Shaping a nanobody against a Paracoccus YHS domain protein

The site on this YHS domain-containing protein from Paracoccus poses a problem of mixed chemistry. Its helices and loops set charged side chains and exposed backbone beside the nonpolar surfaces of tryptophan, proline and isoleucine. A binder has to cover the greasy parts while finding partners for the polar groups it takes out of water.

The target sequence is MRHLVFSFALTMLSSLPVQAQDWALGGFDPVGYADAGRAVPGRSDIATMWQGKLWHFASEENRARFESDPRSFAPDFDGICPVSLSEGQPQRGDPRYFAIIKGHLYLLRSGAAERKLRQNSETVLKHARTAWRDD

The starting nanobody is QVQLVESGGGLVQAGGSLRLSCAASGSISNVRSMGWYRQAPGKQRELVAAITRGDKTDYADSVKGRFTISRDNAKNTVYLQMNSLKPGDTAVYYCNLIIREGDDIPPYWGQGTQVTVSS

The two are predicted to dock like this:
């Protein structure tokens, strides 16, 4: 049976097929940012599902740490670039451009946005939080 | 799908006041925030004021104490009361909504209204 197609009906339940949109952080390890201070690729065989997305990890230890408190490692703003939010023009961050500020992970849409955030983080994040809030 | 209708701009002398209005039409079922941005000639667009569904506000430092953002939920309208206007407030003022549509957060912009403050 040569039917890549028939996996579709059964995979609707699981969402197991990997697509870039379904991968959190493009497959980078969210714990790795905090520990290594850089974007660290996760392994596809070390993963967990959280909030409808597949999260990859560089080690079993990192997966366990994430699973114990996922919100402490997940990027703020669901990975939307805070610079773009502060400008009223939301865009998804690129996992290769990031900042850790007061223990929070932020993804930026570009190197220029990363530099802008680092230069003026207090103001940018204040505006981004206002644009993001549902309260 | 959502349209923004701005009003209230114009010419005013320094020290004067204007009130901008922005009425949203169409579906806004997941509005996260509403706000005003401005762009003066030769400058980048900048935030002026924003307001959340819970009435939390944020202001640019240059307008704090002079401008007040508010809204009327029944009319889906956001207002900007601008007092003690200065020539440096001269700009095109844009209304903005940020709406969540599934996984997307598309922005919506008005066409802009000119505010000119003469000395």
């Amino acid at each position: 049976m040569r039917h890549l197609v028939f996996s579709f009906a059964l995979t609707m339940l699981s969402s197991l097929p990997v697509q870039a949109q379904d991968w959190a952080l493009g497959g980078f390890d969210p714990v790795g940012y905090a520990d290594a201070g850089r974007a660290v690729p996760g392994r596809s065989d070390i993963a967990t599902m959280w909030q409808g997305k597949l999260w990859h990890f560089a080690s079993e230890e990192n997966r366990a740490r994430f699973e114990s408190d996922p919100r402490s490692f997940a990027p703020d703003f669901d990975g939307i670039c805070p610079v773009s939010l502060s400008e009223g023009q939301p865009q998804r961050g690129d996992p290769r451009y990031f900042a850790i500020i007061k223990g929070h992970l932020y993804l930026l849409r570009s190197g220029a946005a990363e530099r802008k955030l680092r230069q003026n983080s207090e103001t940018v994040l204040k505006h981004a939080r206002t644009a993001w809030r549902d309260d | 799908q959502v349209q923004l209708v701005e009003s209230g701009g114009g010419l005013v002398q320094a020290g004067g006041s204007l009130r901008l209005s922005c009425a949203a039409s169409g579906s806004i079922s997941n509005v996260r925030s509403m706000g005003w941005y401005r762009q003066a000639p030769g400058k980048q667009r900048e935030l002026v004021a924003a307001i959340t569904r819970g009435d939390k506000t944020d202001y640019a430092d240059s307008v704090k104490g002079r401008f007040t953002i508010s809204r009327d939920n029944a009319k889906n309208t956001v207002y900007l009361q601008m007092n003690s206007l200065k020539p440096g407030d001269t700009a095109v003022y844009y209304c903005n909504l940020i709406i969540r549509e599934g996984d997307d957060i598309p922005p919506y912009w008005g066409q802009g209204t000119q505010v000119t403050v003469s000395s």

All structures and binding effects described here come from computation, and none has been measured in a laboratory. Residues are numbered sequentially along each chain, not by an antibody scheme. Each design is made from, and compared with, the best one so far, called the incumbent.

With Ser33 to Glu, Asp58 to Glu and Ile98 to Val, the binder ends up with worse predicted binding. In the starting complex, Ser33 hydrogen bonds to the backbone of target Ala131, and Ile98 rests on target Gly88 and Pro90. Asp58 lies along a target helix, forming a salt bridge with Lys126 and a hydrogen bond with His127. The variant cannot be placed reliably, so its contacts are unknown and no single mutation takes the blame.

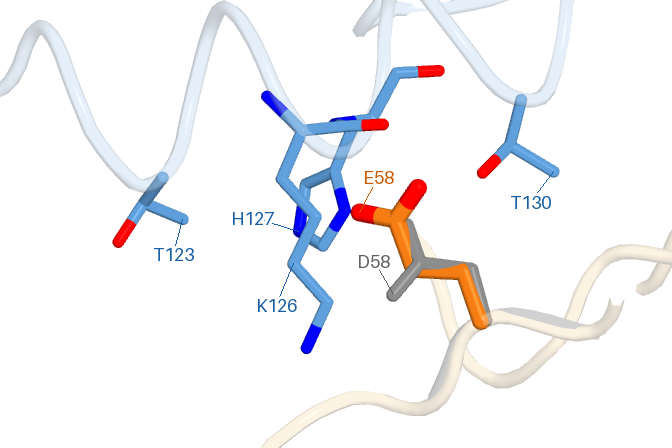
Binder Asp58 to Glu is overlaid on the earlier pose near Lys126, His127 and Thr130, with the old side chain gray, the new one orange and these target residues blue. Only one of the repeated predictions is pictured each time, with dashes for its possible hydrogen bonds; the text counts only contacts that most of the models share.

The binder with Thr52 to Ile should bind far less avidly than the incumbent. Thr52, in CDR2, sits against target Thr130, and no dependable pose emerges for its replacement. Isoleucine keeps the branching of threonine but trades the hydroxyl for an ethyl group, which suggests that this spot resists extra bulk, loss of polarity, or both.

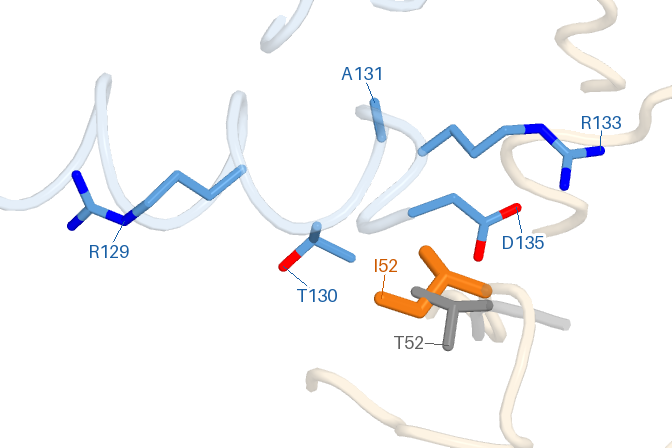
Binder Thr52 to Ile is shown beside target Thr130, Ala131 and Arg133.

Binding is next computed for Ala50 to Tyr, Asp58 to Tyr and Arg100 to Met, which together hurt it badly. Ala50 only grazes target Thr130, while Asp58 and Arg100 form salt bridges with target Lys126 and Asp78, respectively. The new arrangement is unresolved, but removing those charges while adding large rings near the helix could plausibly cost both attraction and fit.

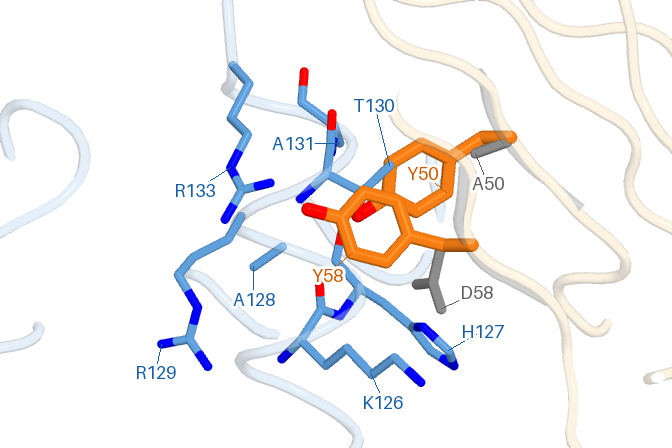
Binder Asp58 to Tyr and Ala50 to Tyr are overlaid on the earlier pose along target Lys126, His127 and Thr130.

In terms of predicted binding, the combination of Arg32 to Ser, Thr52 to Ser and Asp103 to Pro is an improvement. Arg32 contacts target Trp132 and pairs with Asp134, whereas Ser32 lies against target Arg133. Ser52 keeps the contact with target Thr130, and Pro103 keeps a backbone hydrogen bond to target Arg92. Binder Lys56 also ceases to sit close to the like charge of Arg133. Less positive charge around that arginine may outweigh the lost salt bridge, although the mutations cannot be credited separately. This design becomes the incumbent.

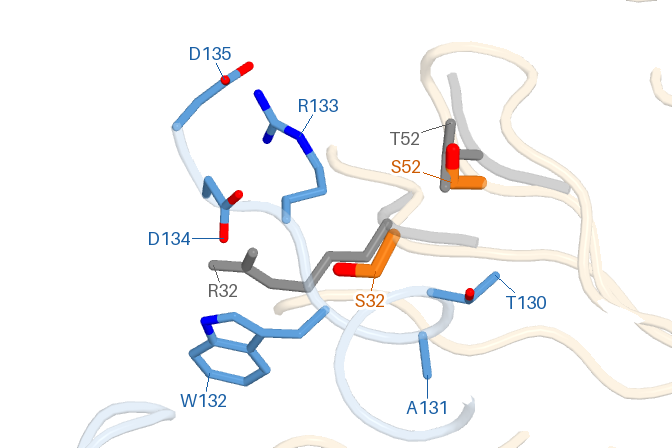
Binder Arg32 to Ser and Thr52 to Ser appear with the target stretch from Thr130 to Asp135.

As for Ile98 to Val with Pro107 to Met, the binder is predicted to end up binding far worse. In the incumbent these CDR3 residues both meet target Pro90, with Ile98 also covering Gly88 and Pro107 covering Gln89. The variant has no trustworthy placement. Shortening one side chain and lengthening the other may spoil the fit around this target loop.

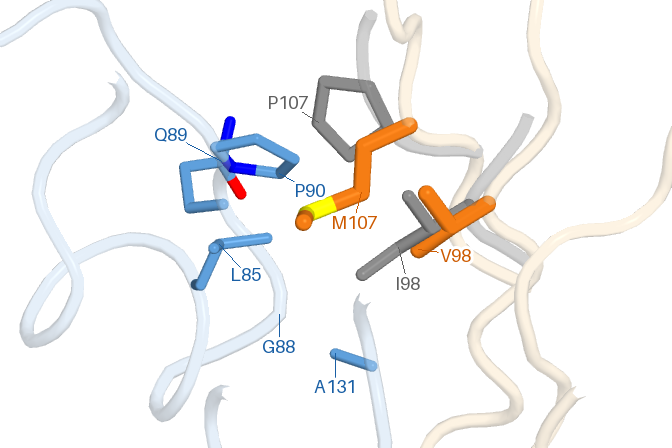
Binder Pro107 to Met and Ile98 to Val are overlaid on the earlier pose around target Gly88, Gln89 and Pro90.

A binder carrying Ser33 to Leu and Asn96 to Ser is expected to bind much less avidly than the incumbent. Ser33 fits against target Ala131, and Asn96 hydrogen bonds to the backbone of target Gly88. Leucine may be too large for the first role and serine too short for the second, but with the new pose uncertain, either could be responsible.

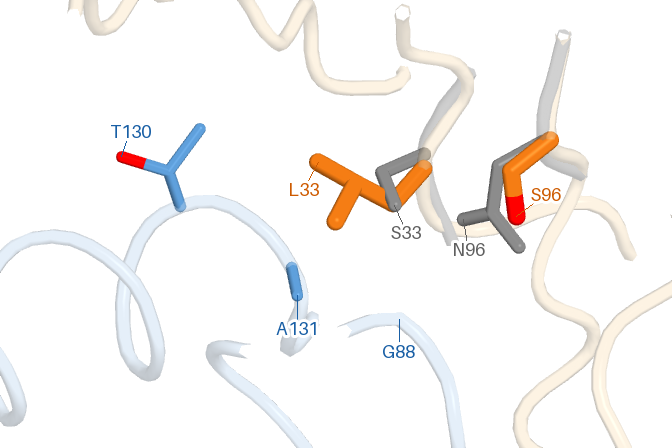
Binder Ser33 to Leu and Asn96 to Ser are overlaid on the earlier pose near target Gly88, Thr130 and Ala131.

Binding is modelled for Ser32 to Ile with Arg53 to Gly, and the pair hurts it. Ile32 touches target Trp132 as well as Arg133, and Gly53 removes a positive charge near that arginine while making no lasting contact. Both look helpful locally, yet binder Ser52 loses its contact with target Thr130, and binder Arg100 comes away from Trp132. Losses beyond the mutated positions may therefore account for the result.

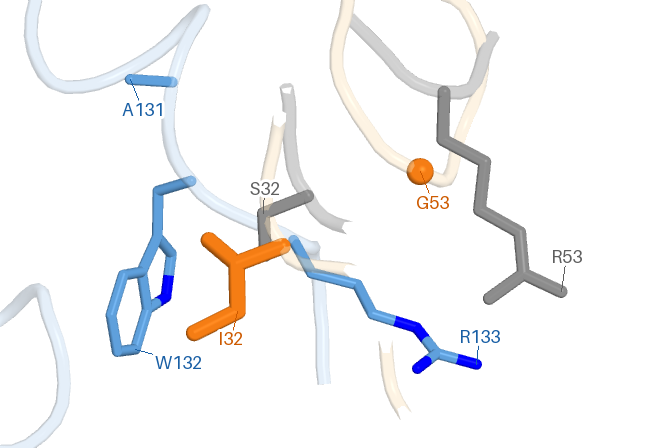
Binder Ser32 to Ile and Arg53 to Gly are shown with target Ala131, Trp132 and Arg133.

In terms of computed binding, Ser52 to Ile is a long step backward from the incumbent. Serine rests on target Thr130, while the isoleucine variant again finds no convincing pose. Isoleucine alone has now failed in place of both threonine and serine, strengthening the inference that this position needs a small or hydroxyl-bearing side chain.

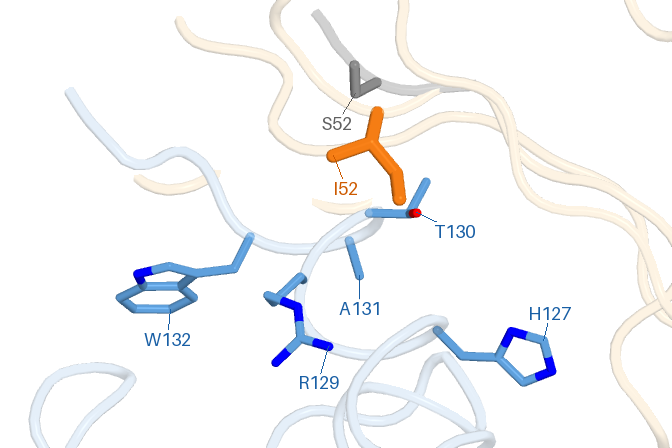
Binder Ser52 to Ile is overlaid on the earlier pose beside target Thr130 and Ala131.

With Asp58 to Trp, predicted binding ends up far worse. Aspartate lies against target Lys126, His127 and Thr130, offering a compact carboxylate to the lysine and histidine. Where tryptophan would sit is unclear, but its large neutral ring cannot replace the salt bridge. Since the earlier glutamate design also fares worse, length may matter along with charge, though that design has other mutations too.

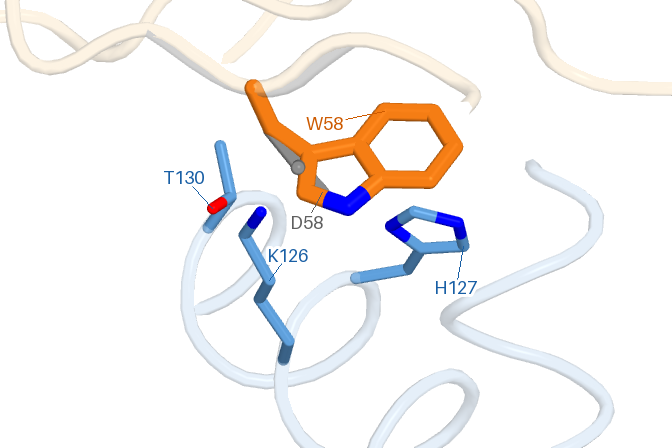
Binder Asp58 to Trp is overlaid on the earlier pose against target Lys126, His127 and Thr130.

Binding is computed for Tyr59 to Thr with Asn96 to Tyr, which hurts it severely. Tyr59 merely brushes target His127, whereas Asn96 bonds to the backbone of target Gly88. No reliable complex is available for the variant. Replacing a small amide with a ring so near the target backbone is the likelier cause, but Tyr59 could matter to the nanobody's own structure.

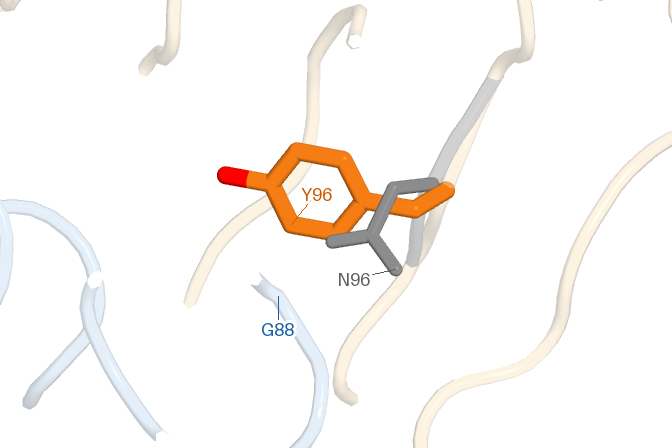
Binder Asn96 to Tyr is overlaid on the earlier pose next to target Gly88.

For predicted binding, Asn30 to Asp together with Ile105 to Leu is an improvement over the incumbent. Neither residue at position 30 holds a steady target contact in this comparison, and Leu105 covers the same nonpolar patch as isoleucine, made of target Ile80, Pro90 and Trp132. The contacts do not explain the gain, though leucine's shape or the added negative charge might. Both mutations are carried forward.

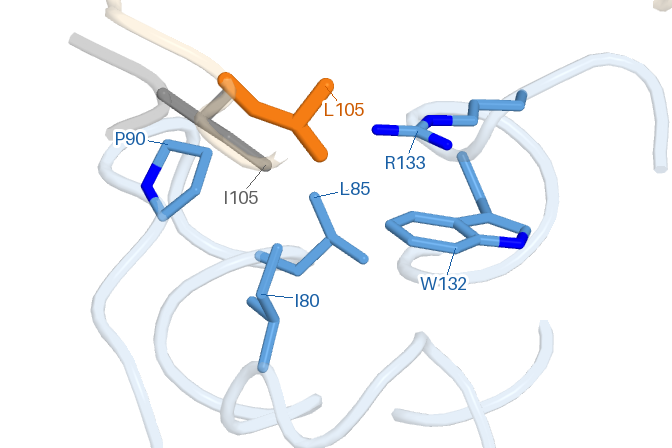
Binder Ile105 to Leu is shown among target Ile80, Leu85, Pro90 and Trp132.

As for Pro107 to Ala, the binder ends up binding better in the prediction. Proline touches target Gln89 and Pro90, while alanine touches only Gln89, so more contact is not always better. A smaller, less constrained residue may let CDR3 settle more comfortably, which would also fit the poor showing of the design with methionine here. Ala107 joins the incumbent.

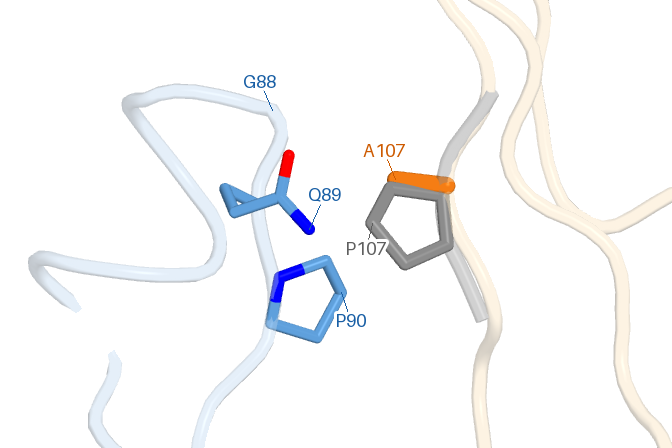
Binder Pro107 to Ala appears beside target Gly88, Gln89 and Pro90.

The binder with Lys56 to Ser should bind about as avidly as the incumbent. Lysine only skims target Thr130 and Asp134, and serine skims Thr130, suggesting a peripheral position. A salt bridge that the incumbent now makes between binder Asp30 and target Arg133 disappears without evident cost. The incumbent keeps Lys56.

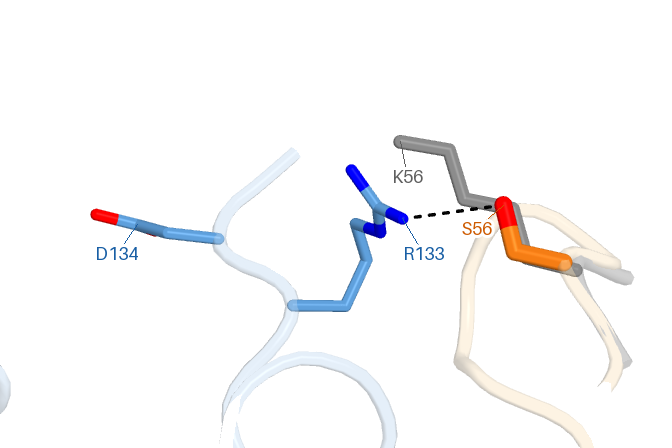
Binder Lys56 to Ser is shown near target Arg133 and Asp134.

Binding is modelled for Ile28 to Val, which neither helps nor hurts it. Neither side chain has a persistent contact with the target. Elsewhere, binder Lys56 gains a salt bridge with target Asp134, while target Arg133 loses both its pairing with binder Asp30 and its unfavorable closeness to binder Arg53. These shifts may cancel or simply count for little, and the mutation is not kept.

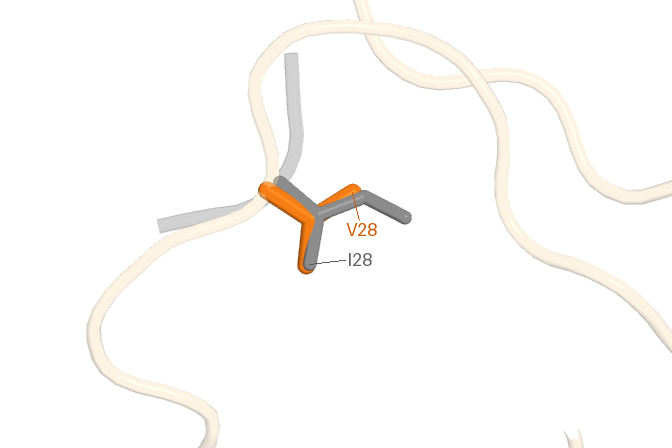
Binder Ile28 to Val is shown with no target residue close enough to draw.

In terms of expected binding, Ile51 to Thr is neither a gain nor a loss. Both residues make only glancing contact with target Thr130, so the change in polarity probably goes largely unfelt. Added contact of binder Arg53 with target Arg133, and of binder Asn96 with target Gly88, brings no clear benefit. The incumbent stands.

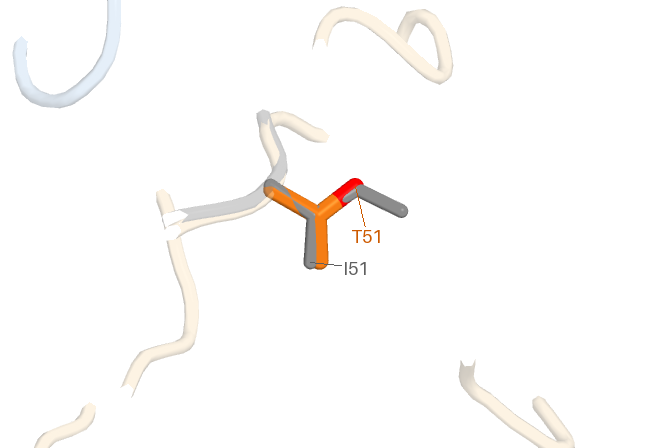
Binder Ile51 to Thr appears without target residues, none being near enough to draw.

With Asp55 to Gly and Pro106 to Val, the binder is predicted to bind about as well as before. Neither original residue engages the target steadily, and of the replacements only Gly55 brushes it, at Asp134. Binder Leu105 picks up contact with target Ile80, while target Arg133 again parts from both binder Asp30 and Arg53. These positions appear tolerant, but neither mutation is retained.

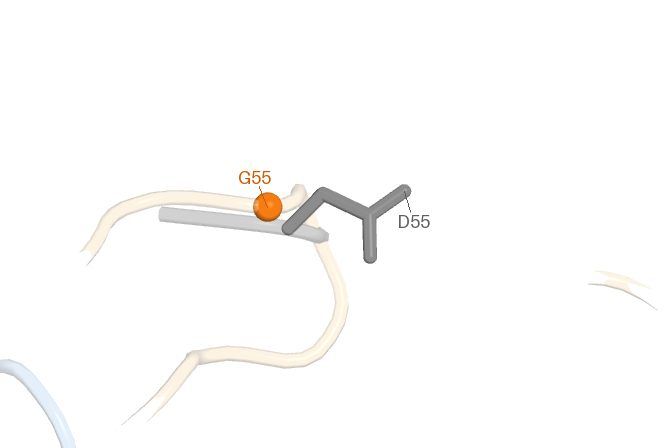
Binder Asp55 to Gly is shown with no target residue within drawing range.

The binder with Val31 to Ile and Arg53 to Gly is expected to bind more avidly than the incumbent. Val31 has no stable contact, whereas Ile31 hydrogen bonds through its backbone to target Arg133. Gly53 gives up a salt bridge with target Asp135 but removes a positive charge beside Arg133. That arginine now meets binder Ser52 and no longer rests on binder Arg100, and binder Asn96 gains contact with target Gly88. Relief of repulsion is plausible, but Gly53 also appears in the losing design with Ile32, so any benefit seems to depend on its surroundings. Both mutations are kept.

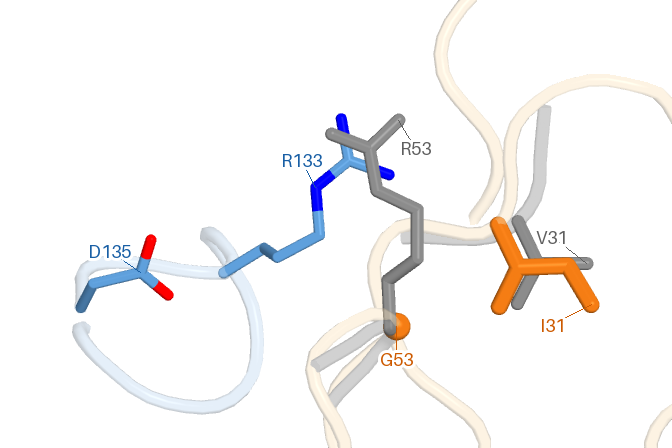
Binder Arg53 to Gly and Val31 to Ile are shown with target Arg133 and Asp135.

This design is the best overall, with far better predicted binding than the start and a confidently modelled interface. It carries Asn30 to Asp, Val31 to Ile, Arg32 to Ser, Thr52 to Ser, Arg53 to Gly, Asp103 to Pro, Ile105 to Leu and Pro107 to Ala.

Its sequence is QVQLVESGGGLVQAGGSLRLSCAASGSISDISSMGWYRQAPGKQRELVAAISGGDKTDYADSVKGRFTISRDNAKNTVYLQMNSLKPGDTAVYYCNLIIREGPDLPAYWGQGTQVTVSS

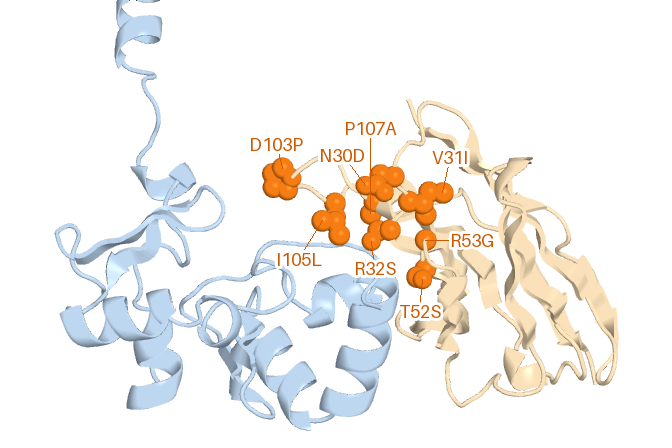
The whole final complex shows the target in pale blue and the binder in pale orange, with side chains that differ from the start as orange spheres.

Along the target helix, the predictions favor compact polar side chains on the binder: Asp58 for target Lys126 and His127, Ser52 against Thr130, and probably Ser33 against Ala131. At the target loop from Gly88 to Pro90, they favor a small Ala107 and, on evidence from combined mutations, keeping the Asn96 amide and the nonpolar Ile98. Binder Leu105 supplies an aliphatic cover for target Pro90 and Trp132. The nanobody's framework residues Tyr37 and Trp109 also hydrogen bond to this loop, although no design tests them.

Around target Arg133, the favored binder carries less positive charge, with Asp30 offering a salt bridge, the Ile31 backbone a hydrogen bond, and Ser32 and Gly53 little bulk. These features arrive in groups, so their separate worth is uncertain. The changes tried at binder positions 28, 51, 55, 56 and 106 make little difference. What the predictions most clearly advise against is a larger, nonpolar side chain at binder position 52 or 58, followed, less certainly, by added bulk at 33, 50, 96 or 107.